Substitutions in an antibody Fv modelled against a Thermicanus DUF2507 domain-containing protein

Target sequence: MSQSLIWFRTEVIPLFLEEYEAPLLYWIGKEIAKREKLNDFISLRLYFEKKGLGRLSIKKKEKDHILLLLHDSPTSSASAASVGTFSLECGLVTYAMEELFQQKGEGSVHWTDTQSESPSLEIKVAFLK

Starting Fv, numbered sequentially along each chain: VH: EVQLVESGGGLVQPGGSLRLSCAASGFSLSYNAMSWVRQAPGKGLEWVSVINLADSTDYADSVKGRFTISRHNSKNTLYLQMNSLRAEDTAVYYCARDEGPLDVWGQGTTVTVSS VL: DIVMTQSPSFLSASVGDRVTITCRASQGIGRMRAWYQQKPGKAPKLLIYAVSRLLSGVPSRFSGSGSGTEFTLTISSLQPEDFATYYCQQGFLGDPWTFGQGTKLEIK

Here is the predicted structure of the unmutated complex.
Amino acid sequence: MSQSLIWFRTEVIPLFLEEYEAPLLYWIGKEIAKREKLNDFISLRLYFEKKGLGRLSIKKKEKDHILLLLHDSPTSSASAASVGTFSLECGLVTYAMEELFQQKGEGSVHWTDTQSESPSLEIKVAFLK
Amino acid sequence: EVQLVESGGGLVQPGGSLRLSCAASGFSLSYNAMSWVRQAPGKGLEWVSVINLADSTDYADSVKGRFTISRHNSKNTLYLQMNSLRAEDTAVYYCARDEGPLDVWGQGTTVTVSS
Amino acid sequence: DIVMTQSPSFLSASVGDRVTITCRASQGIGRMRAWYQQKPGKAPKLLIYAVSRLLSGVPSRFSGSGSGTEFTLTISSLQPEDFATYYCQQGFLGDPWTFGQGTKLEIK
């Protein structure tokens, strides 16, 4: 991913969207996943690789949630990146997991490995009943 | 090319121990869940164990307390330590990449437990 | 735990036949459902994942469907290389991987 695209995503978009960055990117991520028919993990992982978003792994399946890790995201190494930056990825993942498990859920993001050169992101989809 | 190659199978007496290895190439084990699946002669597939990321593990009830799944990320190798082996553990053991479905399988290694 | 029941256990069919193999779960499951083919002396091979998605390189005569507690594998026109044992699999939240007991498909 070019440095200009990372700059735009981490520095420009937050200035335009301010407090709306996270909810709008989350919604957009869900709409993209719906249009692309990302309704299982393999399709989701291939899409992430194709679009240069990084590499997804299933960390753990629990009864009421699923945990994924996002590795090698070009955006995660940018100093201006925050968890709100990754609401797009969160929306993509959340839609796909809702479809995979046929349950509504809510996605969230946080950093996991802050000591490494390129920290991993954990994406949690908590399922609602 | 993504490939998995198991090794370490053999003949062992009941109560013995054996360590299976699964060498991965074409992808990194540090970014995938990995499973062991076994198949007794003439029988179906039985899931044995999974290692998830952050080394979270789970086991089939039939092997809990006796088998330990682990990996060495720098060697890109998955392991299955099998202790207190029993005749019913006789099977072909496969390692598999876990993407939800098991999309890549090794060719298997045979473990025979008999006196 | 979710119990998987695969039927039939044994199927005898001719080249060109349409065959259907069914798996039923003891409770509702999502889309994490797969089908595997295994030939004698070989490792299993993934055919179908997410109920109905064909893995790249799998012939289009294979198809999957299902919802609720039941899902199926269909071979629309059986070929000589399709004689094998077929296994279903599910993975649902909080449960370990579960395989069906298998269906052996033999030439009539």
């Amino acid at each position: 991913m070019s440095q200009s695209l990372i700059w735009f995503r981490t520095e420009v978009i937050p200035l335009f969207l301010e407090e709306y960055e996270a909810p709008l990117l989350y919604w957009i991520g869900k709409e993209i996943a719906k249009r692309e028919k990302l309704n299982d993990f393999i399709s989701l992982r291939l899409y992430f690789e194709k679009k240069g978003l990084g590499r997804l792994s299933i960390k753990k399946k629990e009864k009421d949630h699923i945990l994924l890790l996002l590795h090698d995201s070009p955006t995660s190494s940018a100093s201006a990146a925050s968890v709100g930056t990754f609401s797009l990825e969160c929306g993509l993942v959340t839609y796909a997991m809702e479809e995979l498990f046929q349950q509504k859920g809510e996605g969230s993001v946080h950093w996991t490995d802050t000591q490494s050169e390129s920290p991993s992101l954990e994406i949690k989809v908590a399922f609602l009943k | 090319e993504v490939q998995l190659v198991e090794s370490g199978g053999g003949l062992v007496q009941p109560g013995g121990s054996l360590r299976l290895s699964c060498a991965a190439s074409g992808f990194s084990l540090s970014y995938n869940a990995m499973s062991w699946v076994r198949q007794a002669p003439g029988k179906g597939l039985e899931w044995v164990s999974v290692i998830n990321l952050a080394d979270s593990t789970d086991y089939a009830d039939s092997v809990k307390g006796r088998f330990t799944i682990s990996r060495h990320n720098s060697k890109n190798t998955l392991y299955l330590q099998m202790n207190s082996l029993r005749a019913e553990d006789t099977a072909v053991y496969y390692c598999a990449r876990d993407e939800g479905p098991l999309d890549v399988w090794g060719q298997g290694t045979t473990v025979t437990v008999s006196s | 735990d979710i119990v998987m029941t695969q039927s039939p256990s044994f199927l005898s069919a001719s080249v060109g036949d349409r065959v259907t193999i069914t798996c039923r779960a003891s409770q509702g499951i999502g889309r994490m459902r797969a089908w595997y083919q295994q030939k004698p002396g070989k490792a299993p091979k993934l055919l179908i994942y997410a109920v109905s998605r064909l893995l790249s390189g799998v012939p289009s005569r294979f198809s999957g469907s299902g919802s609720g507690t039941e899902f199926t594998l269909t071979i629309s026109s059986l070929q000589p290389e399709d004689f094998a044992t077929y296994y279903c699999q599910q993975g649902f939240l909080g449960d370990p991987w579960t395989f069906g007991q298998g269906t052996k498909l033999e030439i009539k």

All structures and outcomes here are computed rather than measured, and real binding may differ.

1. Heavy E99L can be regarded as an upgrade to predicted binding. Glu99 lies against target Phe41 and Ile42 and forms a salt bridge with target Arg45. Leucine keeps the hydrophobic contacts and gives up the bridge, while heavy Asn32 gains a hydrogen bond to Arg45 and heavy Leu53 leaves target Ser57. A nonpolar side chain probably suits this patch better than a carboxylate. The variant becomes the template, the design on which further substitutions are made.

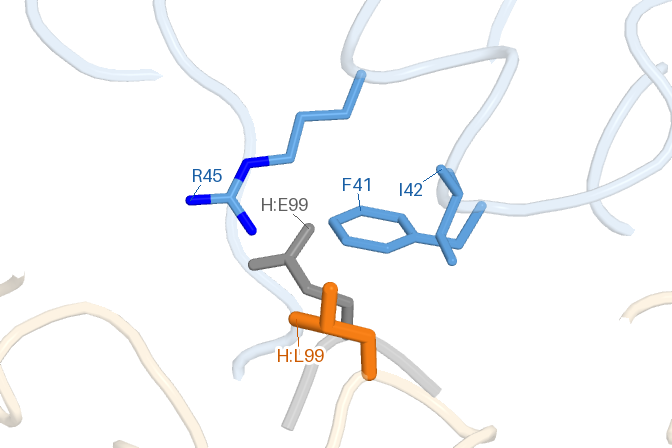
Heavy E99L beside target Phe41, Ile42 and Arg45, with the old side chain gray, the new one orange and target residues blue. These views use one predicted model apiece and draw its polar contacts as dashes; the text counts only contacts that most of the models share.

2. In this model, heavy N32K appears to leave the Fv far worse at binding. Asn32 hydrogen-bonds to target Arg45, whereas the lysine variant cannot be placed reliably on the target. A longer, positive side chain beside an arginine plausibly causes repulsion or crowding. The template stands.

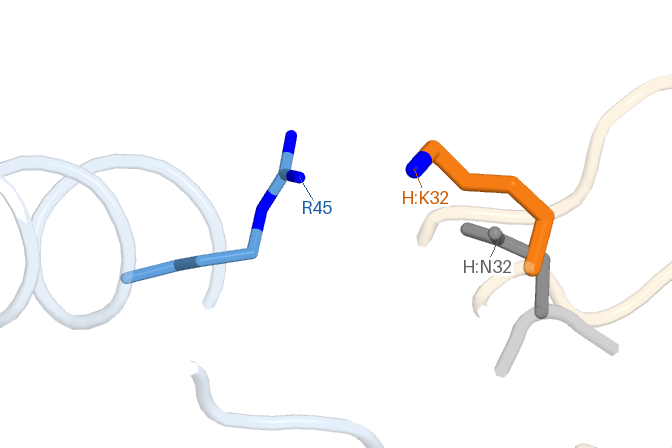
Heavy N32K with target Arg45.

3. Light G30R, Y49F and F92W together seem to hurt predicted binding severely, and are dropped. In the template, light Gly30 skims target residues 100 to 102, light Tyr49 meets target Asp40 and Ile42, and light Phe92 sits among target Ile58, Lys61, Ile66, Leu100 and Phe101. The variant has no dependable binding mode. The enlarged side chains may not fit, but none is tested alone.

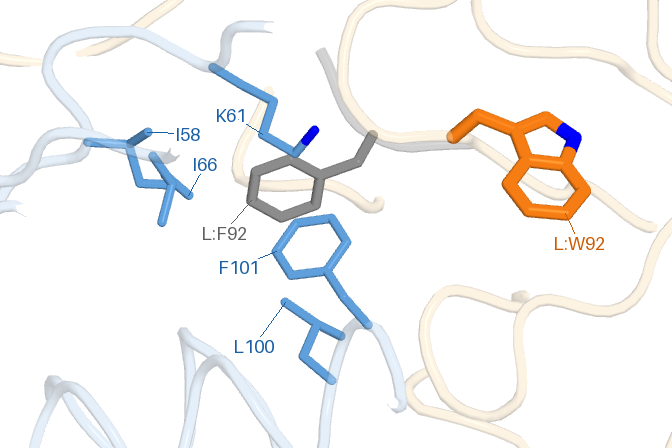
Light F92W laid onto the template's pose, with target Ile58, Lys61, Ile66, Leu100 and Phe101.

4. Heavy N52D with light G30A and R53K amounts to a predicted upgrade. Heavy Asp52 loses target Lys59 but stays against Lys60, where its charge is complementary, and heavy Ser56 gains a hydrogen bond to Lys60. Light Ala30 makes firmer contact than glycine with target Phe101 and Gln102. Light Lys53 keeps the arginine's salt bridge to target Asp40 and hydrogen bonds to Asn39 and the Lys37 backbone, adding one to Ser43. The credit cannot be divided, and all three enter the template.

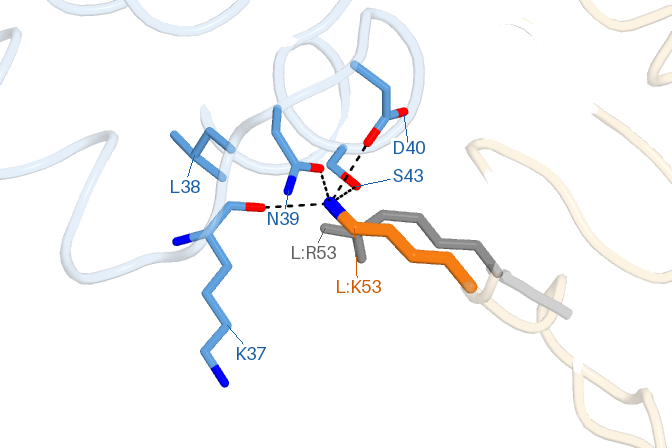
Light R53K with target Lys37, Leu38, Asn39, Asp40 and Ser43.

5. In the model, heavy D52Q, A54W and P101R with light Y49W leave the Fv much worse at binding. No credible complex emerges. Heavy Asp52 and Ala54 lie by target Lys60, and heavy Pro101 and light Tyr49 both rest against target Ile42. Every replacement is larger, so crowding is a reasonable inference. None is retained.

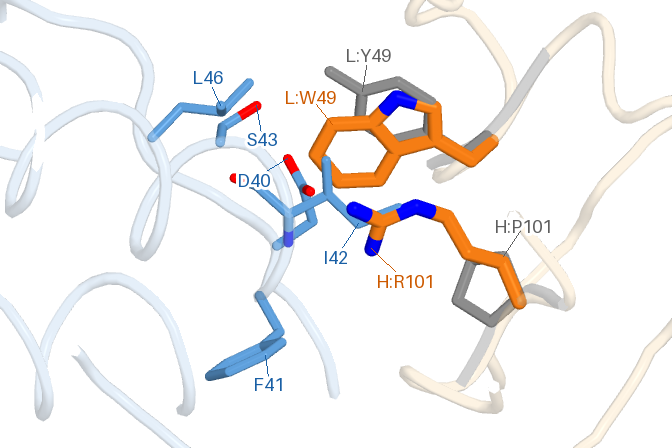
Light Y49W and heavy P101R laid onto the template's pose, with target Asp40, Phe41, Ile42, Ser43 and Leu46.

6. Heavy P101G with light R31K and K53Q looks very damaging to predicted binding, and is discarded. Heavy Gly101 loses target Ile42. Light Arg31 contacts target Asn39, pairs with Glu99 and bonds to the backbones of Glu99 and Leu100, whereas lysine only brushes Leu100 despite its similar charge. Neutral light Gln53 loses the salt bridge to target Asp40 and the surrounding hydrogen bonds. Several anchors thus weaken at once.

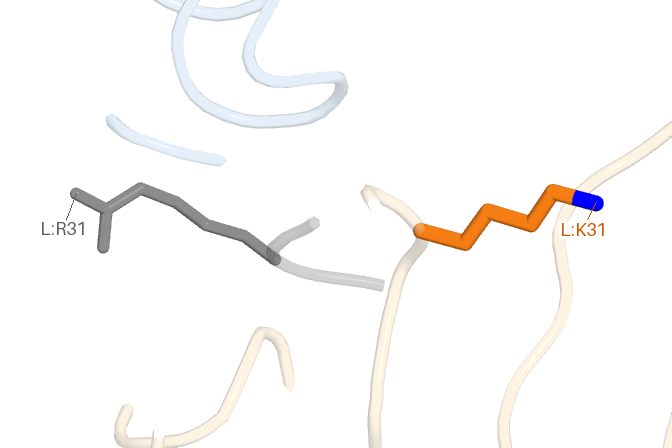
Light R31K with the old binder laid onto the new pose, where no target residue is near enough to draw.

7. Heavy D52K with light R31K, Y49K and L93P counts as a major predicted downgrade, with no reliable placement on the target. Heavy Lys52 would bring like charge to target Lys60. The light substitutions remove side chains that meet target Glu99, Ile42 and Ile58, respectively. Any of these could contribute, and the template is unchanged.

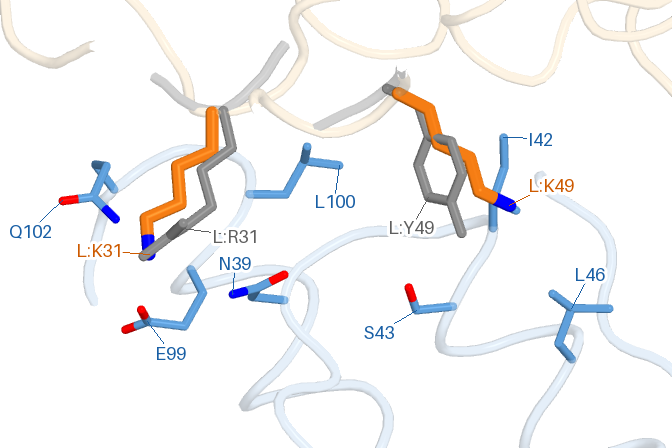
Light R31K and Y49K laid onto the template's pose, with target Asn39, Ile42, Ser43, Glu99 and Leu100 among the residues shown.

8. Heavy D52L and A54F with light F92M appear to leave modelled binding far weaker, and are rejected. Heavy Leu52 still touches target Lys60 and heavy Phe54 reaches Lys59, but the bond from heavy Ser56 to Lys60 disappears. Light Met92 only grazes target Phe101, abandoning Ile58, Lys61, Ile66 and Leu100. A flexible methionine probably fills this largely hydrophobic site less well than a phenyl ring, although that effect is not isolated.

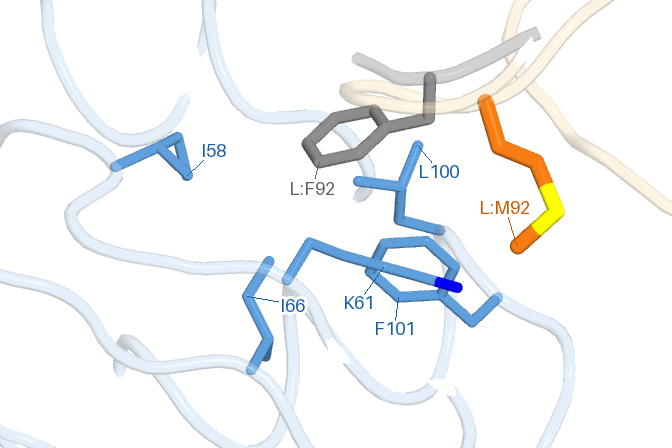
Light F92M with target Ile58, Lys61, Ile66, Leu100 and Phe101.

9. Heavy Y31L, A54Y and L99V with light Y49F seem to impair predicted binding sharply. Heavy Val99 and light Phe49 keep their predecessors' contacts, and heavy Tyr54 gains a hydrogen bond to target Lys59. However, the backbone bonds from heavy position 31 to target Ser57 and from heavy Leu53 to target Lys59 vanish, as does the contact of heavy Asp52 with target Lys60. Poorer alignment along this target strand may explain the loss. The template stays.

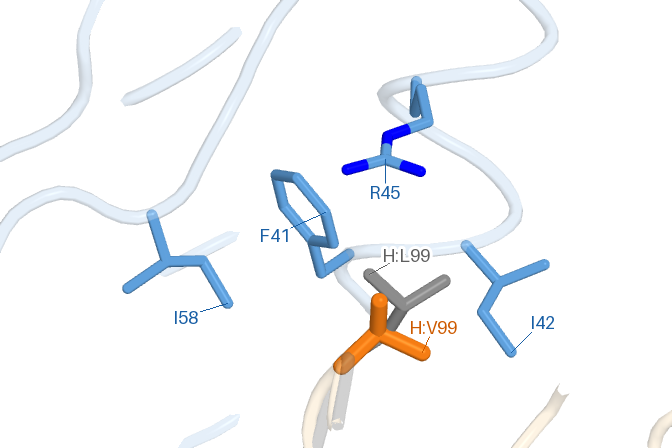
Heavy L99V with target Phe41, Ile42, Arg45 and Ile58.

10. Heavy L99F is best read as neutral for predicted binding. The ring keeps target Phe41 and Ile42 and extends to Arg45, while heavy Asn32 loses its bond to that arginine. The site apparently accepts a larger hydrophobic residue without net benefit, so leucine remains.

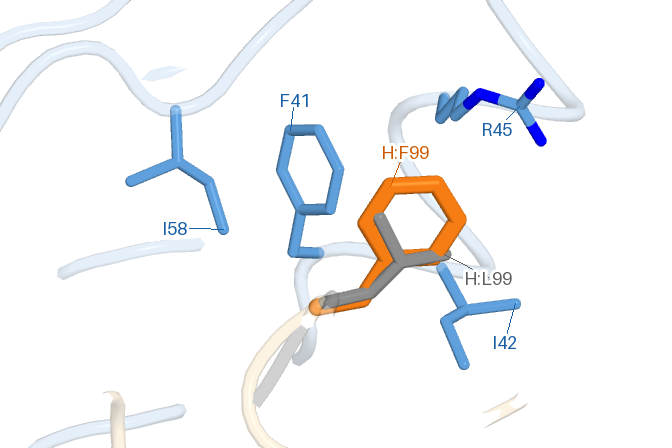
Heavy L99F with target Phe41, Ile42, Arg45 and Ile58.

11. In this model, heavy Y31M, L99D and P101V with light A30N leave the Fv worse at binding. Heavy Asp99 and Asp103 form salt bridges with target Arg45 as heavy Asn32 releases it. Meanwhile, heavy Asp99 loses target Ile42 and heavy Val101 hardly reaches it. Heavy Met31 lacks the backbone bond to target Ser57, light Asn30 loses target Gln102, and light Met32 leaves target Phe101. The charge pairs apparently do not repay these losses, and the variant is set aside.

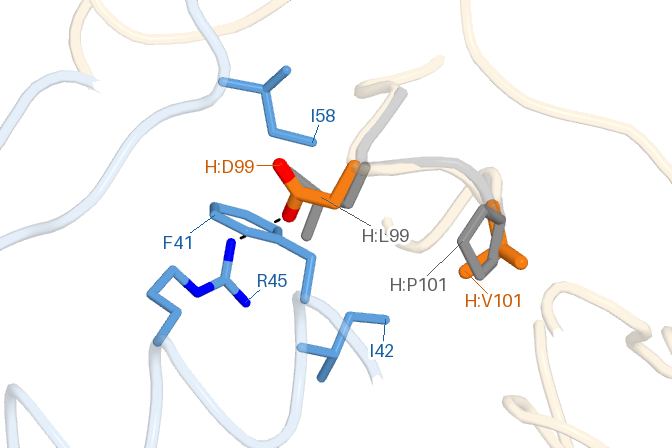
Heavy L99D and P101V with target Phe41, Ile42, Arg45 and Ile58.

12. Light L93Y seems to hurt predicted binding. Tyrosine preserves the contact with target Ile58 and adds a hydrogen bond to its backbone, but light Ala30 loses target Gln102. The bulkier ring may shift the light chain slightly, though the contacts give no clear explanation. Leucine is kept.

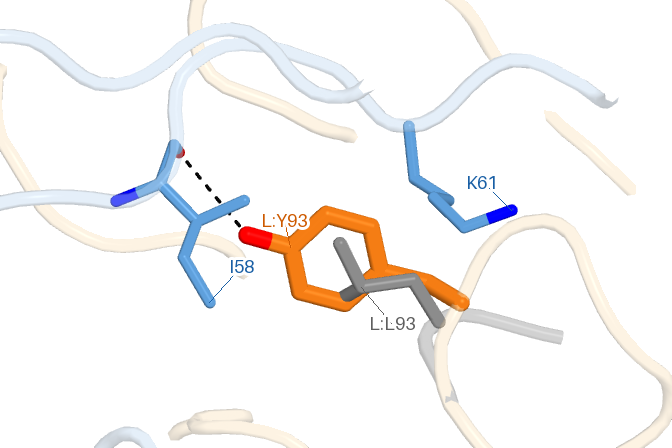
Light L93Y with target Ile58 and Lys61.

13. Heavy L53M with light R31Y and Y49V represents a large predicted downgrade, and is not adopted. Heavy Met53 extends to target Ser57 and Leu69 but loses the backbone bond with Lys59. Light Tyr31 trades the arginine's polar network for contact with target Phe101, and the shorter light Val49 scarcely reaches target Asp40 and Ile42. Heavy Asp52 and light Ala30 also lose target Lys60 and Gln102, respectively. The new packing seems a poor exchange.

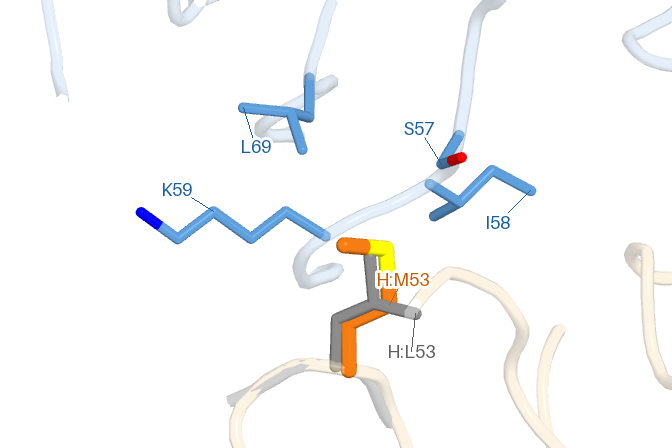
Heavy L53M with target Ser57, Ile58, Lys59 and Leu69.

14. In the model, heavy D55G leaves the Fv no better or worse at binding. Neither residue engages the target consistently. Heavy Ala54 gains a backbone bond with target Lys59, perhaps through added loop flexibility, but without evident benefit. The template keeps aspartate.

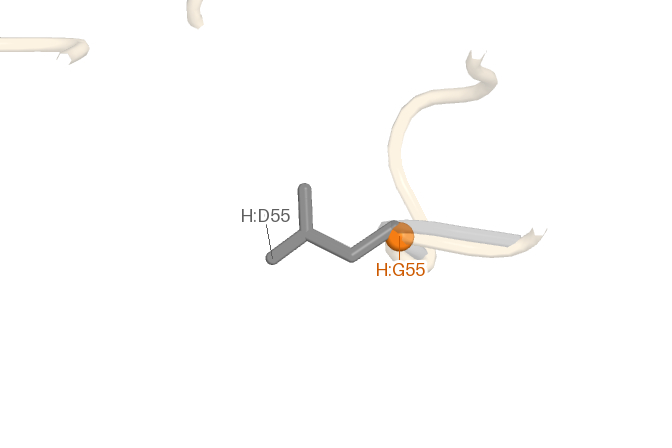
Heavy D55G, with no target residue near enough to draw.

15. Light R33L, V51I, L55F and W97L together seem to help predicted binding. None of these positions holds a persistent target contact before or after, so the contacts do not explain the gain. An indirect effect on loop support or on pairing of the two chains is possible. All four enter the template.

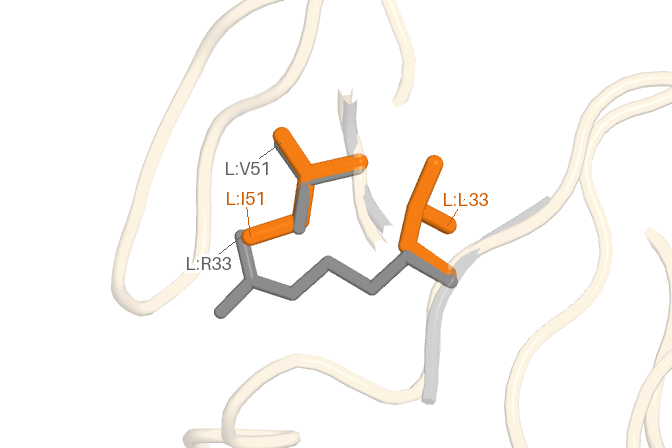
Light R33L and V51I, with no target residue near enough to draw.

16. Heavy D52N, S56W and L99Q with light Y49N register as a predicted downgrade. Heavy Asn52 replaces a salt bridge to target Lys60 with a bond to the Lys59 backbone, which heavy Leu53 releases. Heavy Trp56 leans on target Lys60 instead of hydrogen-bonding to it. Heavy Gln99 keeps its packing and, with heavy Asp103, takes over target Arg45 from heavy Asn32. Light Asn49 bonds to target Asp40 but loses Ile42. The lost charge pair and hydrophobic cover may outweigh the new bonds, and the template stands.

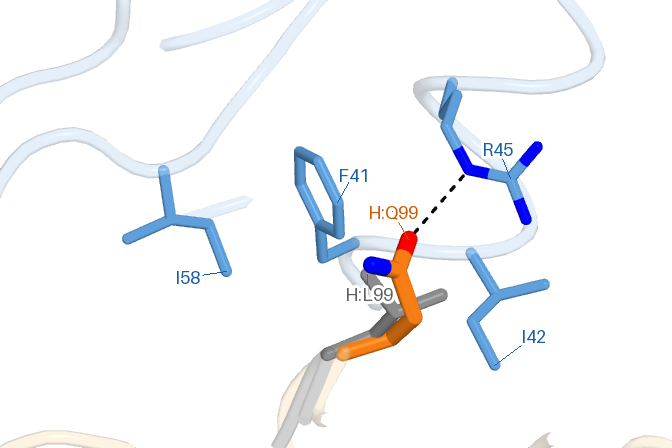
Heavy L99Q with target Phe41, Ile42, Arg45 and Ile58.

17. Heavy L29I with light I29V and M32L appears to leave modelled binding about the same. Position 29 has no stable target contact in either chain, and light Leu32 covers target Leu100 and Phe101 as methionine does. These conservative substitutions seem tolerated but are not carried forward.

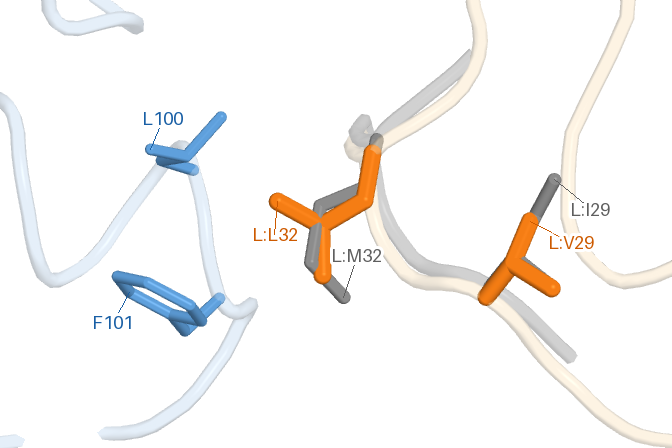
Light M32L and I29V with target Leu100 and Phe101.

The best design overall is variant 15, which carries heavy N52D and E99L and light G30A, R33L, V51I, R53K, L55F and W97L. Its interface is modelled with confidence, and its predicted binding is far better than that of the starting Fv.

Final sequence: VH: EVQLVESGGGLVQPGGSLRLSCAASGFSLSYNAMSWVRQAPGKGLEWVSVIDLADSTDYADSVKGRFTISRHNSKNTLYLQMNSLRAEDTAVYYCARDLGPLDVWGQGTTVTVSS VL: DIVMTQSPSFLSASVGDRVTITCRASQGIARMLAWYQQKPGKAPKLLIYAISKLFSGVPSRFSGSGSGTEFTLTISSLQPEDFATYYCQQGFLGDPLTFGQGTKLEIK

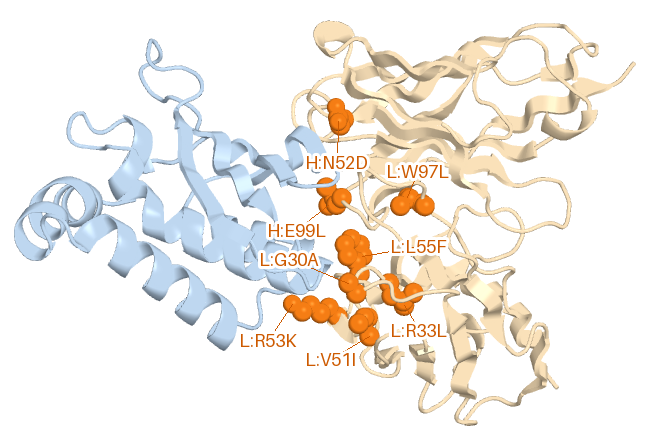
The final complex, with the target pale blue, the binder pale orange and side chains that differ from the start as orange spheres.

The predictions favor hydrophobic cover of two target patches. Phe41 and Ile42 take leucine or phenylalanine at heavy 99, flanked by heavy Pro101 and light Tyr49. Leu100 and Phe101 take light Phe92, methionine or leucine at light 32, and a small light Ala30 at the edge. Light Leu93 covers neighbouring target Ile58.

Around these patches, the favored designs place light Arg31 by target Glu99 and Leu100, positive light Lys53 at target Asp40, neutral heavy Asn32 at target Arg45, and heavy Asp52 and Ser56 at target Lys60. Heavy Tyr31 and Leu53 maintain backbone bonds to target Ser57 and Lys59.

The predictions disfavor lysine at heavy 32, tyrosine at light 93 and a carboxylate at heavy 99, even one that forms a salt bridge. Bulky residues at heavy 54 and replacements of light Arg31, Tyr49 or Phe92 also appear best avoided, although that evidence comes only from combined substitutions.